Side-chain swaps in a minibinder against 4-hydroxybenzoyl-CoA thioesterase

Target, 4-hydroxybenzoyl-CoA thioesterase from Alphaproteobacteria: MSGQVFSVERRVRFADCDAAGIVFFPRYFEMLNGVVEDWFAGPLDLSFAELHLRRHASVPTAAIEACFVAPSRLEDDLTFTLAVTRLGGASCTLRHRITSGEALRFEATQTIVHVGASLKPEPWPEALRARIAPFLESAP

Starting minibinder, 63 residues: SLSLSLKAPQTEEDFEELKEKLIEFHKKYYGRDPDKEQIKVFLKFMLPMVGVYEKFKDLLNFN

Predicted complex (target, then binder):
């Protein structure tokens, strides 16, 4: 049994595309930022407003490995999925996939770090850790 | 498929390596060299994502 997977659907818009008619590659990273924000606000019950403005914390990316499998085009309907592959004390690693129907377009492994008001890595608050854990994938 | 591996820059040298990596990736992705404005746009997306925009924002004004 695998862990939970968070899913968001999004249509490719004109503003996402470059002159070649495909998604401008940095837009994928901005889209991933949105997915993470949605995941936090929804399942994790911690909006970015609460995280940044009231707790003075953040979840910056320490590293990201991205694979651009095939181009996405204007008005493609994209499905974004997010799962957790590792949950550490102050970090976690996310697996992102973007598909259009059954066709894989993009995938990435992203490591985010919980940074508190000290501007240094701090352990996940227990309540937040408990909400992340259900998304942790099972070992094979 | 094309791969891109990115890490948060810590020093100005790391920033220059990131810039060069993005230029090389742009060439692979589009088949042509980027102009400087295209690279600046990408850096503006990337630096906030890795949490270092304020540290490196003044370096975005290269010619």
């Amino acid at each position: 049994m695998s862990g939970q997977v968070f899913s968001v659907e999004r249509r490719v818009r004109f503003a996402d595309c470059d002159a070649a008619g495909i998604v401008f590659f940095p837009r994928y990273f901005e889209m991933l930022n949105g997915v993470v924000e949605d995941w936090f606000a929804g399942p994790l019950d911690l909006s970015f407003a609460e995280l940044h403005l009231r707790r003075h914390a953040s979840v910056p990316t320490a590293a990201i490995e991205a694979c651009f499998v095939a181009p996405s085009r204007l008005e493609d309907d994209l499905t974004f999925t997010l799962a957790v592959t590792r949950l550490g004390g102050a970090s976690c690693t996310l697996r992102h996939r973007i598909t259009s129907g059954e066709a894989l377009r993009f995938e990435a492994t992203q490591t985010i770090v919980h940074v508190g008001a000290s501007l240094k890595p701090e352990p996940w608050p227990e309540a937040l850790r408990a909400r992340i854990a259900p998304f942790l994938e099972s070992a094979p | 498929s094309l791969s891109l591996s990115l890490k948060a820059p810590q020093t100005e040298e790391d920033f220059e390596e990131l810039k060069e990596k993005l230029i090389e990736f742009h060439k692979k992705y589009y088949g042509r060299d980027p102009d400087k404005e295209q690279i600046k746009v990408f850096l503006k997306f990337m630096l906030p994502m890795v949490g270092v925009y304020e540290k490196f924002k003044d370096l975005l004004n290269f010619n």

The site on the target had two parts. One was a largely hydrophobic surface, where a loop carrying I22 and F24 led into a helix carrying F25, P26 and F29. The other was a strand edge running from A62 to F68. The binder laid its two helices over the first and paired its N-terminal strand with the second. All structures and effects were computed rather than measured, with each effect resting on how a structure prediction model rated the interface.

Round 1 swapped A to L at position 8, in the loop after the binder's strand, and the variant ranked worse than the start. Both residues made the same backbone hydrogen bond with target A62, and binder Y30 gained a contact with target A20. These contacts did not explain the decline. Alanine was retained.

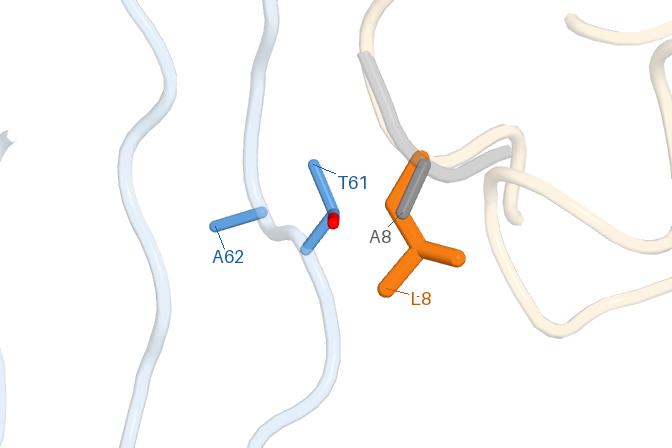
A to L at position 8 beside target T61 and A62, with the old side chain in gray, the new one in orange and target residues in blue. In every panel, a dashed line is a polar contact in that particular model; the discussion ignores those that don't recur across predictions.

In round 2, E to K at position 13 left predicted affinity about the same. Neither residue made steady contact with the target from this part of the first helix, which probably explained the tolerance for a reversed charge. The swap was not kept.

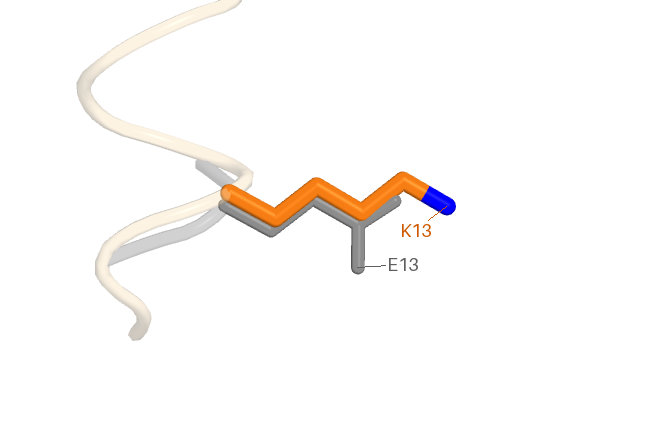
E to K at position 13, with no target residue near enough to be drawn.

Round 3 swapped L to W at position 4, in the binder's strand, and computed binding went down. Leucine had rested against target F29 and F68. Tryptophan kept the F29 contact and the backbone hydrogen bond with target A66, but lost F68. Binder H26, F42 and M49 also lost contact with target F25, F29 and N33, respectively, although F42 and M46 found new partners. The bulky indole appeared to disturb the surrounding fit, and the start remained the running best.

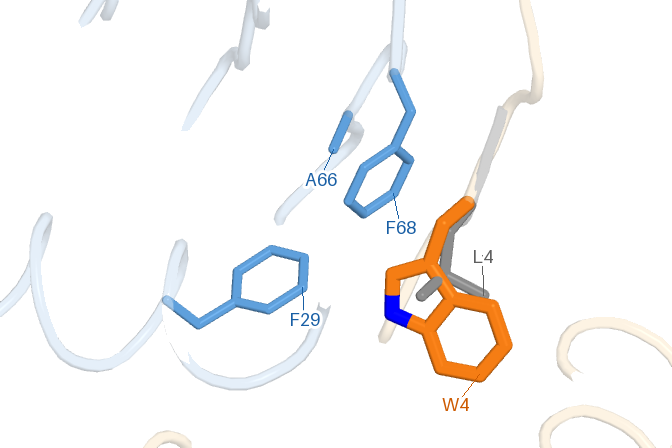
L to W at position 4, with target F29, A66 and F68.

Round 4 swapped L to F at position 22, in the first helix, and the design ranked far better. Leucine had made no steady target contact, whereas phenylalanine lay against target F25 and P26. Aromatic rings pack well on both phenylalanine and proline, so the larger side chain probably filled space that leucine had left open. Elsewhere, binder Q38 reached target F24 and binder F45 reached target R27, while binder F42 lost target F25 and F29, and binder Y29 lost its hydrogen bond to the backbone of target V23. This design became the running best.

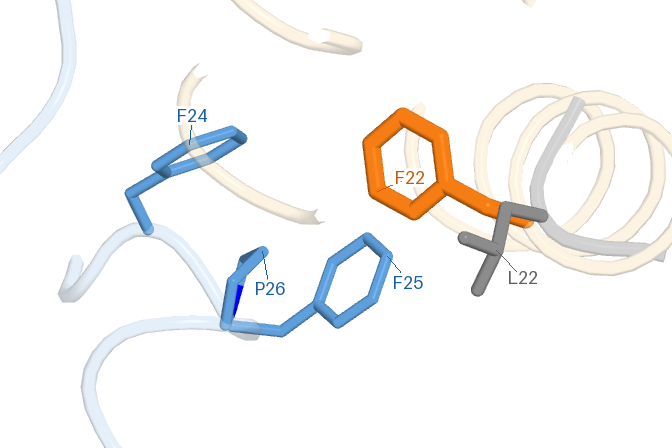
L to F at position 22, with target F24, F25 and P26.

In round 5, Y to M at position 29 ranked about level with the new running best. From the first helix, methionine still reached target F25 and F68, though it gave up target I22. A long, flexible hydrophobic chain could apparently stand in for the ring. Binder Y30 lost its hydrogen bond to target D18 and formed one to the backbone of target F25. Tyrosine stayed at position 29.

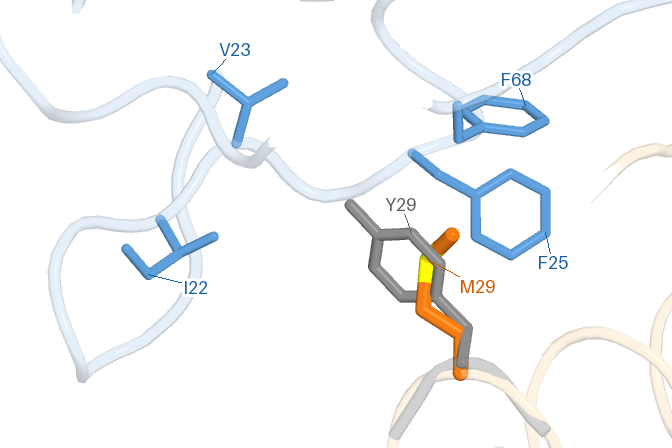
Y to M at position 29, with target I22, V23, F25 and F68.

Round 6 swapped L to M at position 2, with little change in computed binding. This strand residue held target F68 through a backbone hydrogen bond, which either amino acid could supply. Leucine was retained.

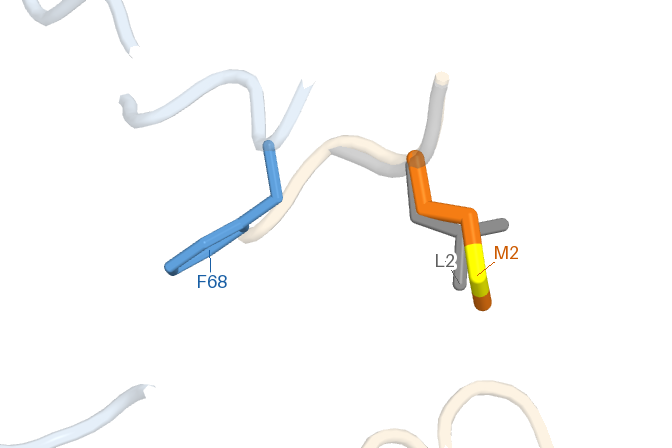
L to M at position 2, beside target F68.

Round 7 swapped Y to V at position 29, and predicted affinity decreased. Tyrosine had covered target I22, F25 and F68, while valine made no steady contact. Binder L4 also lost target F68, and binder Y30 lost target D18. Since the I22 and D18 contacts had been lost without cost in the methionine variant, the likelier cause was that short, branched valine left the two target phenylalanines less covered. The swap was dropped.

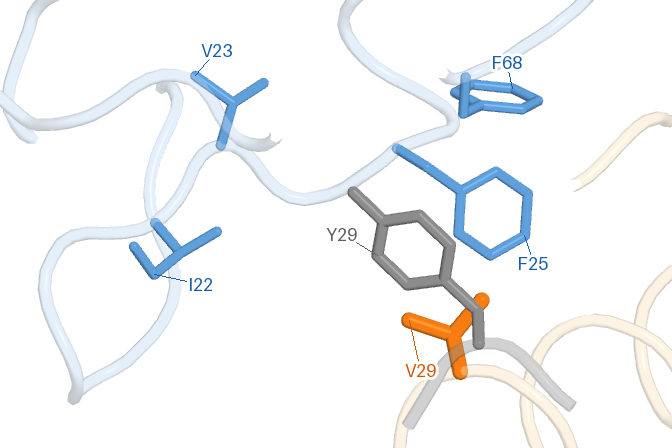
Y to V at position 29, with target I22, V23, F25 and F68.

In round 8, V to F at position 50 made the design more likely to bind, by the model. Both residues leaned on target T61 from the second helix, but with phenylalanine present, binder A8 packed against target A62 and binder M49 against T61. The larger side chain may have tightened the fit where the target's loop entered its strand. Binder F50 joined F22 in the running best.

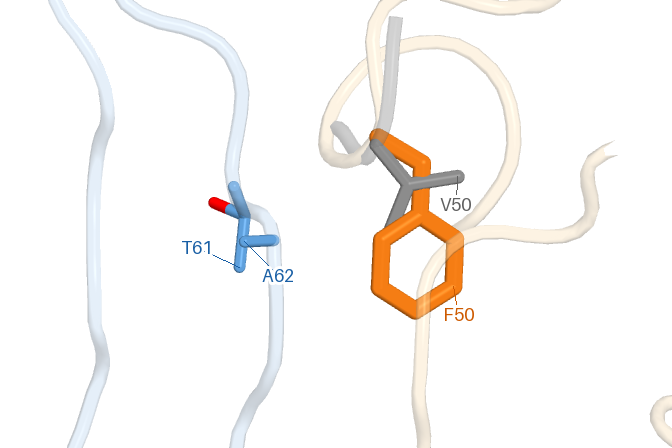
V to F at position 50, with target T61 and A62.

Round 9 swapped Q to G at position 38, in the second helix, and the ranking hardly moved. Glutamine had rested on target F24, which glycine only grazed. That contact seemed to contribute little, perhaps because binder Y30 and V41 also covered the ring. Glutamine was retained.

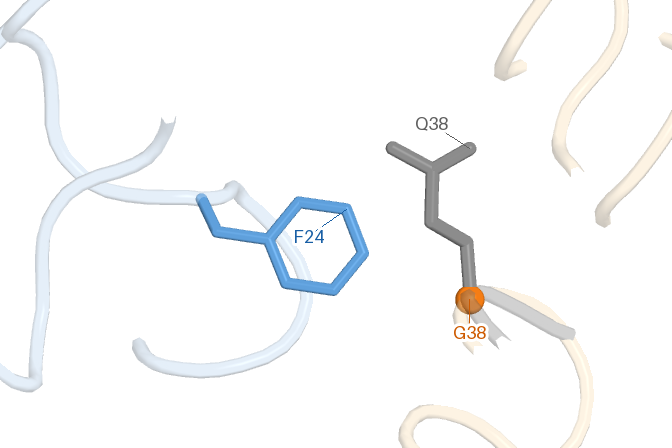
Q to G at position 38, beside target F24.

Round 10 swapped F to I at position 45, also in the second helix, and predicted affinity increased. Isoleucine kept the contacts with target P26, R27 and E30 and added target F29. Binder L6 also gained F29 and binder F22 gained target F24, while binder M49 stopped packing against target F29 and T61. The more compact side chain may have let the binder settle better against the target helix. The swap was carried forward into the running best.

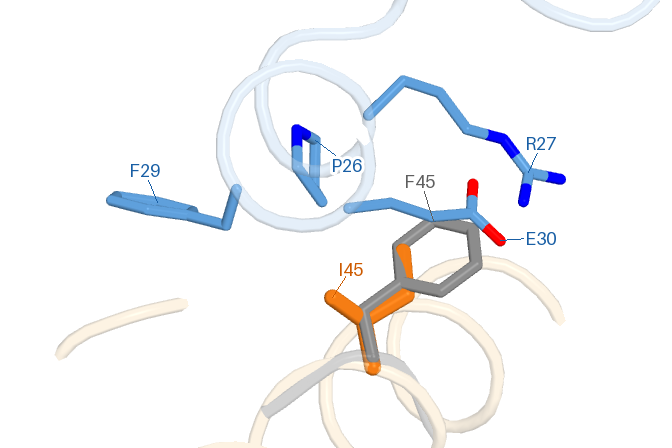
F to I at position 45, with target P26, R27, F29 and E30.

In round 11, V to I at position 41 was expected neither to help nor to hurt. Both side chains met target F24 from the second helix, and the extra carbon found no new partner. Valine stayed.

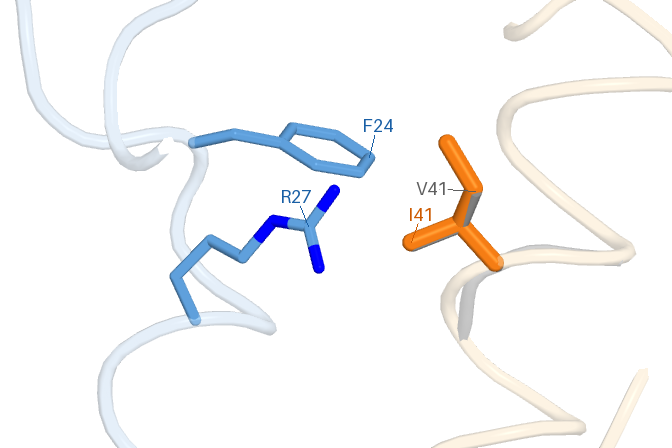
V to I at position 41, with target F24 and R27.

Round 12 swapped F to Y at position 25 of the binder, and computed binding held steady. Either ring, projecting from the first helix, lay against target F25 and F68, so the hydroxyl offered no evident advantage. Near the N-terminus, binder S3 gained a hydrogen bond to target E65, while binder S1 and L2 lost their contacts with target V69 and F68. The running best was unchanged.

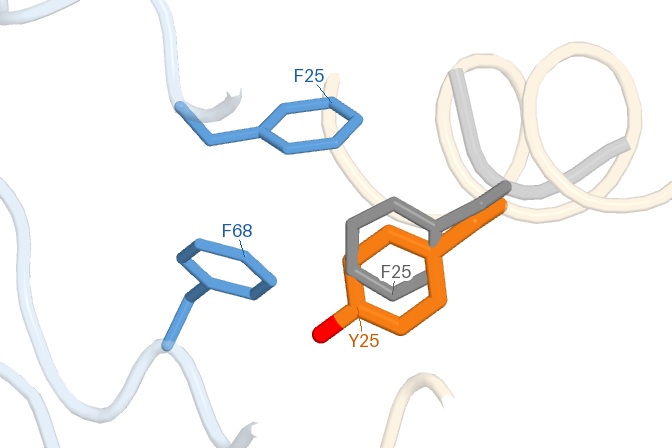
F to Y at binder position 25, with target F25 and F68.

Round 13 swapped G to R at position 51, in the loop after the second helix, and the variant ranked about the same. Glycine had only brushed target P60, whereas arginine lay along it and formed a hydrogen bond to target H52. The cost of ordering and desolvating a long, charged side chain may have offset these additions. Glycine was retained.

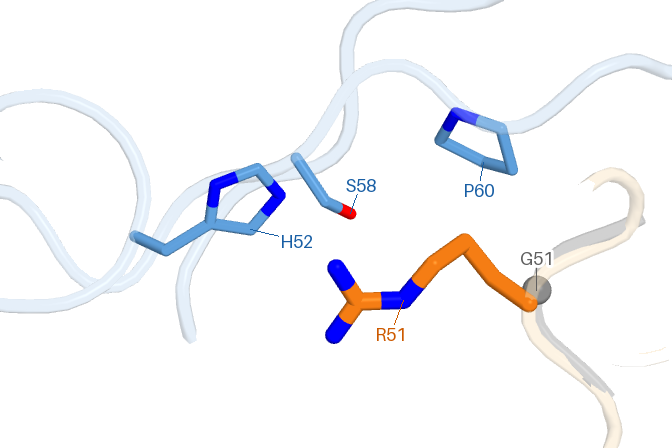
G to R at position 51, with target H52, S58 and P60.

In round 14, M to L at position 46 had little effect on predicted affinity. Both hydrophobic side chains reached target F29 from the second helix, and renewed packing of binder M49 on target T61 brought no clear benefit. The swap was not kept.

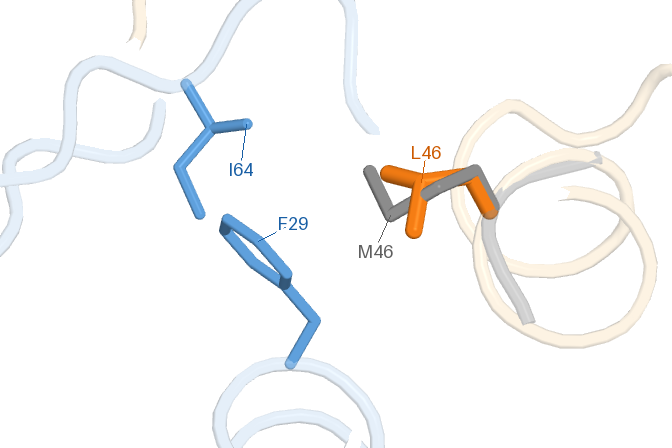
M to L at position 46, with target F29 and I64.

Round 15 swapped Y to F at position 30, in the first helix, leaving the design about as likely to bind, by the model. Removing the hydroxyl ended both the hydrogen bond and the packing with target D18, but the ring stayed against target F24 and F25. As in round 5, the D18 interaction appeared dispensable, possibly because water could satisfy the carboxylate equally well. Tyrosine remained in the running best.

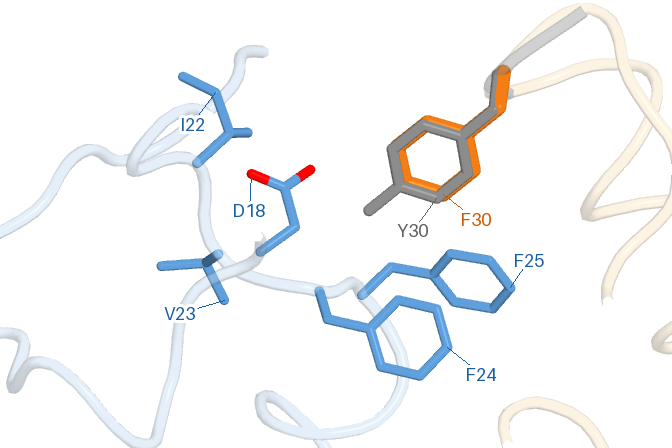
Y to F at position 30, with target D18, I22, V23, F24 and F25.

Round 16 swapped H to Y at position 26, and computed binding stayed about level. Histidine had touched target F25 from the first helix, and the larger tyrosine extended to target F24 as well. Several binder residues already surrounded F24, so another may have had little to add. Histidine was retained.

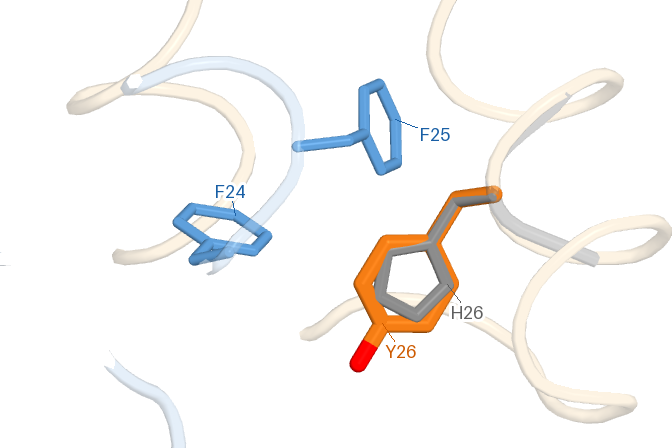
H to Y at position 26, with target F24 and F25.

In round 17, S to A at position 3 ranked alongside the running best. Either residue at this strand position only skimmed target A66 and C67, consistent with a minor role for the side chain. Binder Y30 again traded target D18 for a hydrogen bond to the backbone of target F25. Serine stayed.

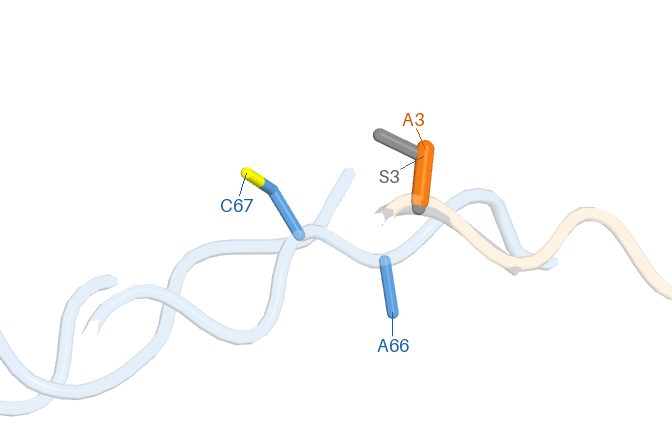
S to A at position 3, with target A66 and C67.

Round 18 swapped L to M at position 6, in the binder's strand, and predicted affinity was essentially unchanged. Methionine preserved the contact with target F29 and the backbone hydrogen bond with target I64, and added packing against I64. Leucine apparently served just as well and was retained.

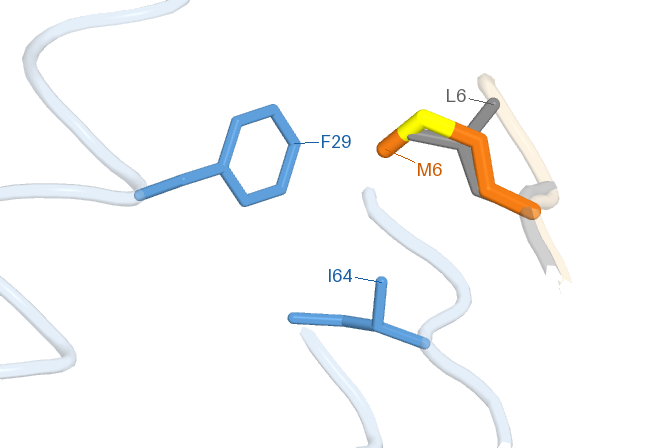
L to M at position 6, with target F29 and I64.

The best design overall combined L to F at position 22, V to F at position 50 and F to I at position 45. It ranked far better than the start, and its interface was predicted with confidence.

Final sequence: SLSLSLKAPQTEEDFEELKEKFIEFHKKYYGRDPDKEQIKVFLKIMLPMFGVYEKFKDLLNFN

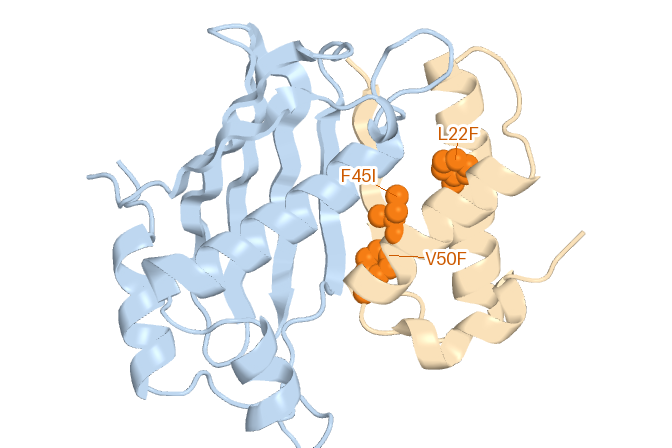
The final complex, with the target in pale blue, the binder in pale orange and the side chains that differ from the start as orange spheres.

Taken together, the predictions favored a binder that paired its backbone with the target strand, through binder positions 2, 4, 6 and 8, and covered the adjoining hydrophobic surface with side chains of suitable size. The largest gain came from phenylalanine at position 22, against target F25 and P26. Isoleucine was preferred to phenylalanine at position 45, on the target helix, and phenylalanine to valine at position 50, beside target T61. Position 29 needed enough length to reach target F25 and F68, which tyrosine and methionine both provided. The rings tried at binder positions 25, 26 and 30 were interchangeable with the originals, as were similar hydrophobic residues at positions 2, 6, 41 and 46. Side-chain hydrogen bonds to target D18 and H52 brought no clear predicted advantage. The residues to avoid, by the model, were tryptophan at position 4, leucine at position 8 and valine at position 29.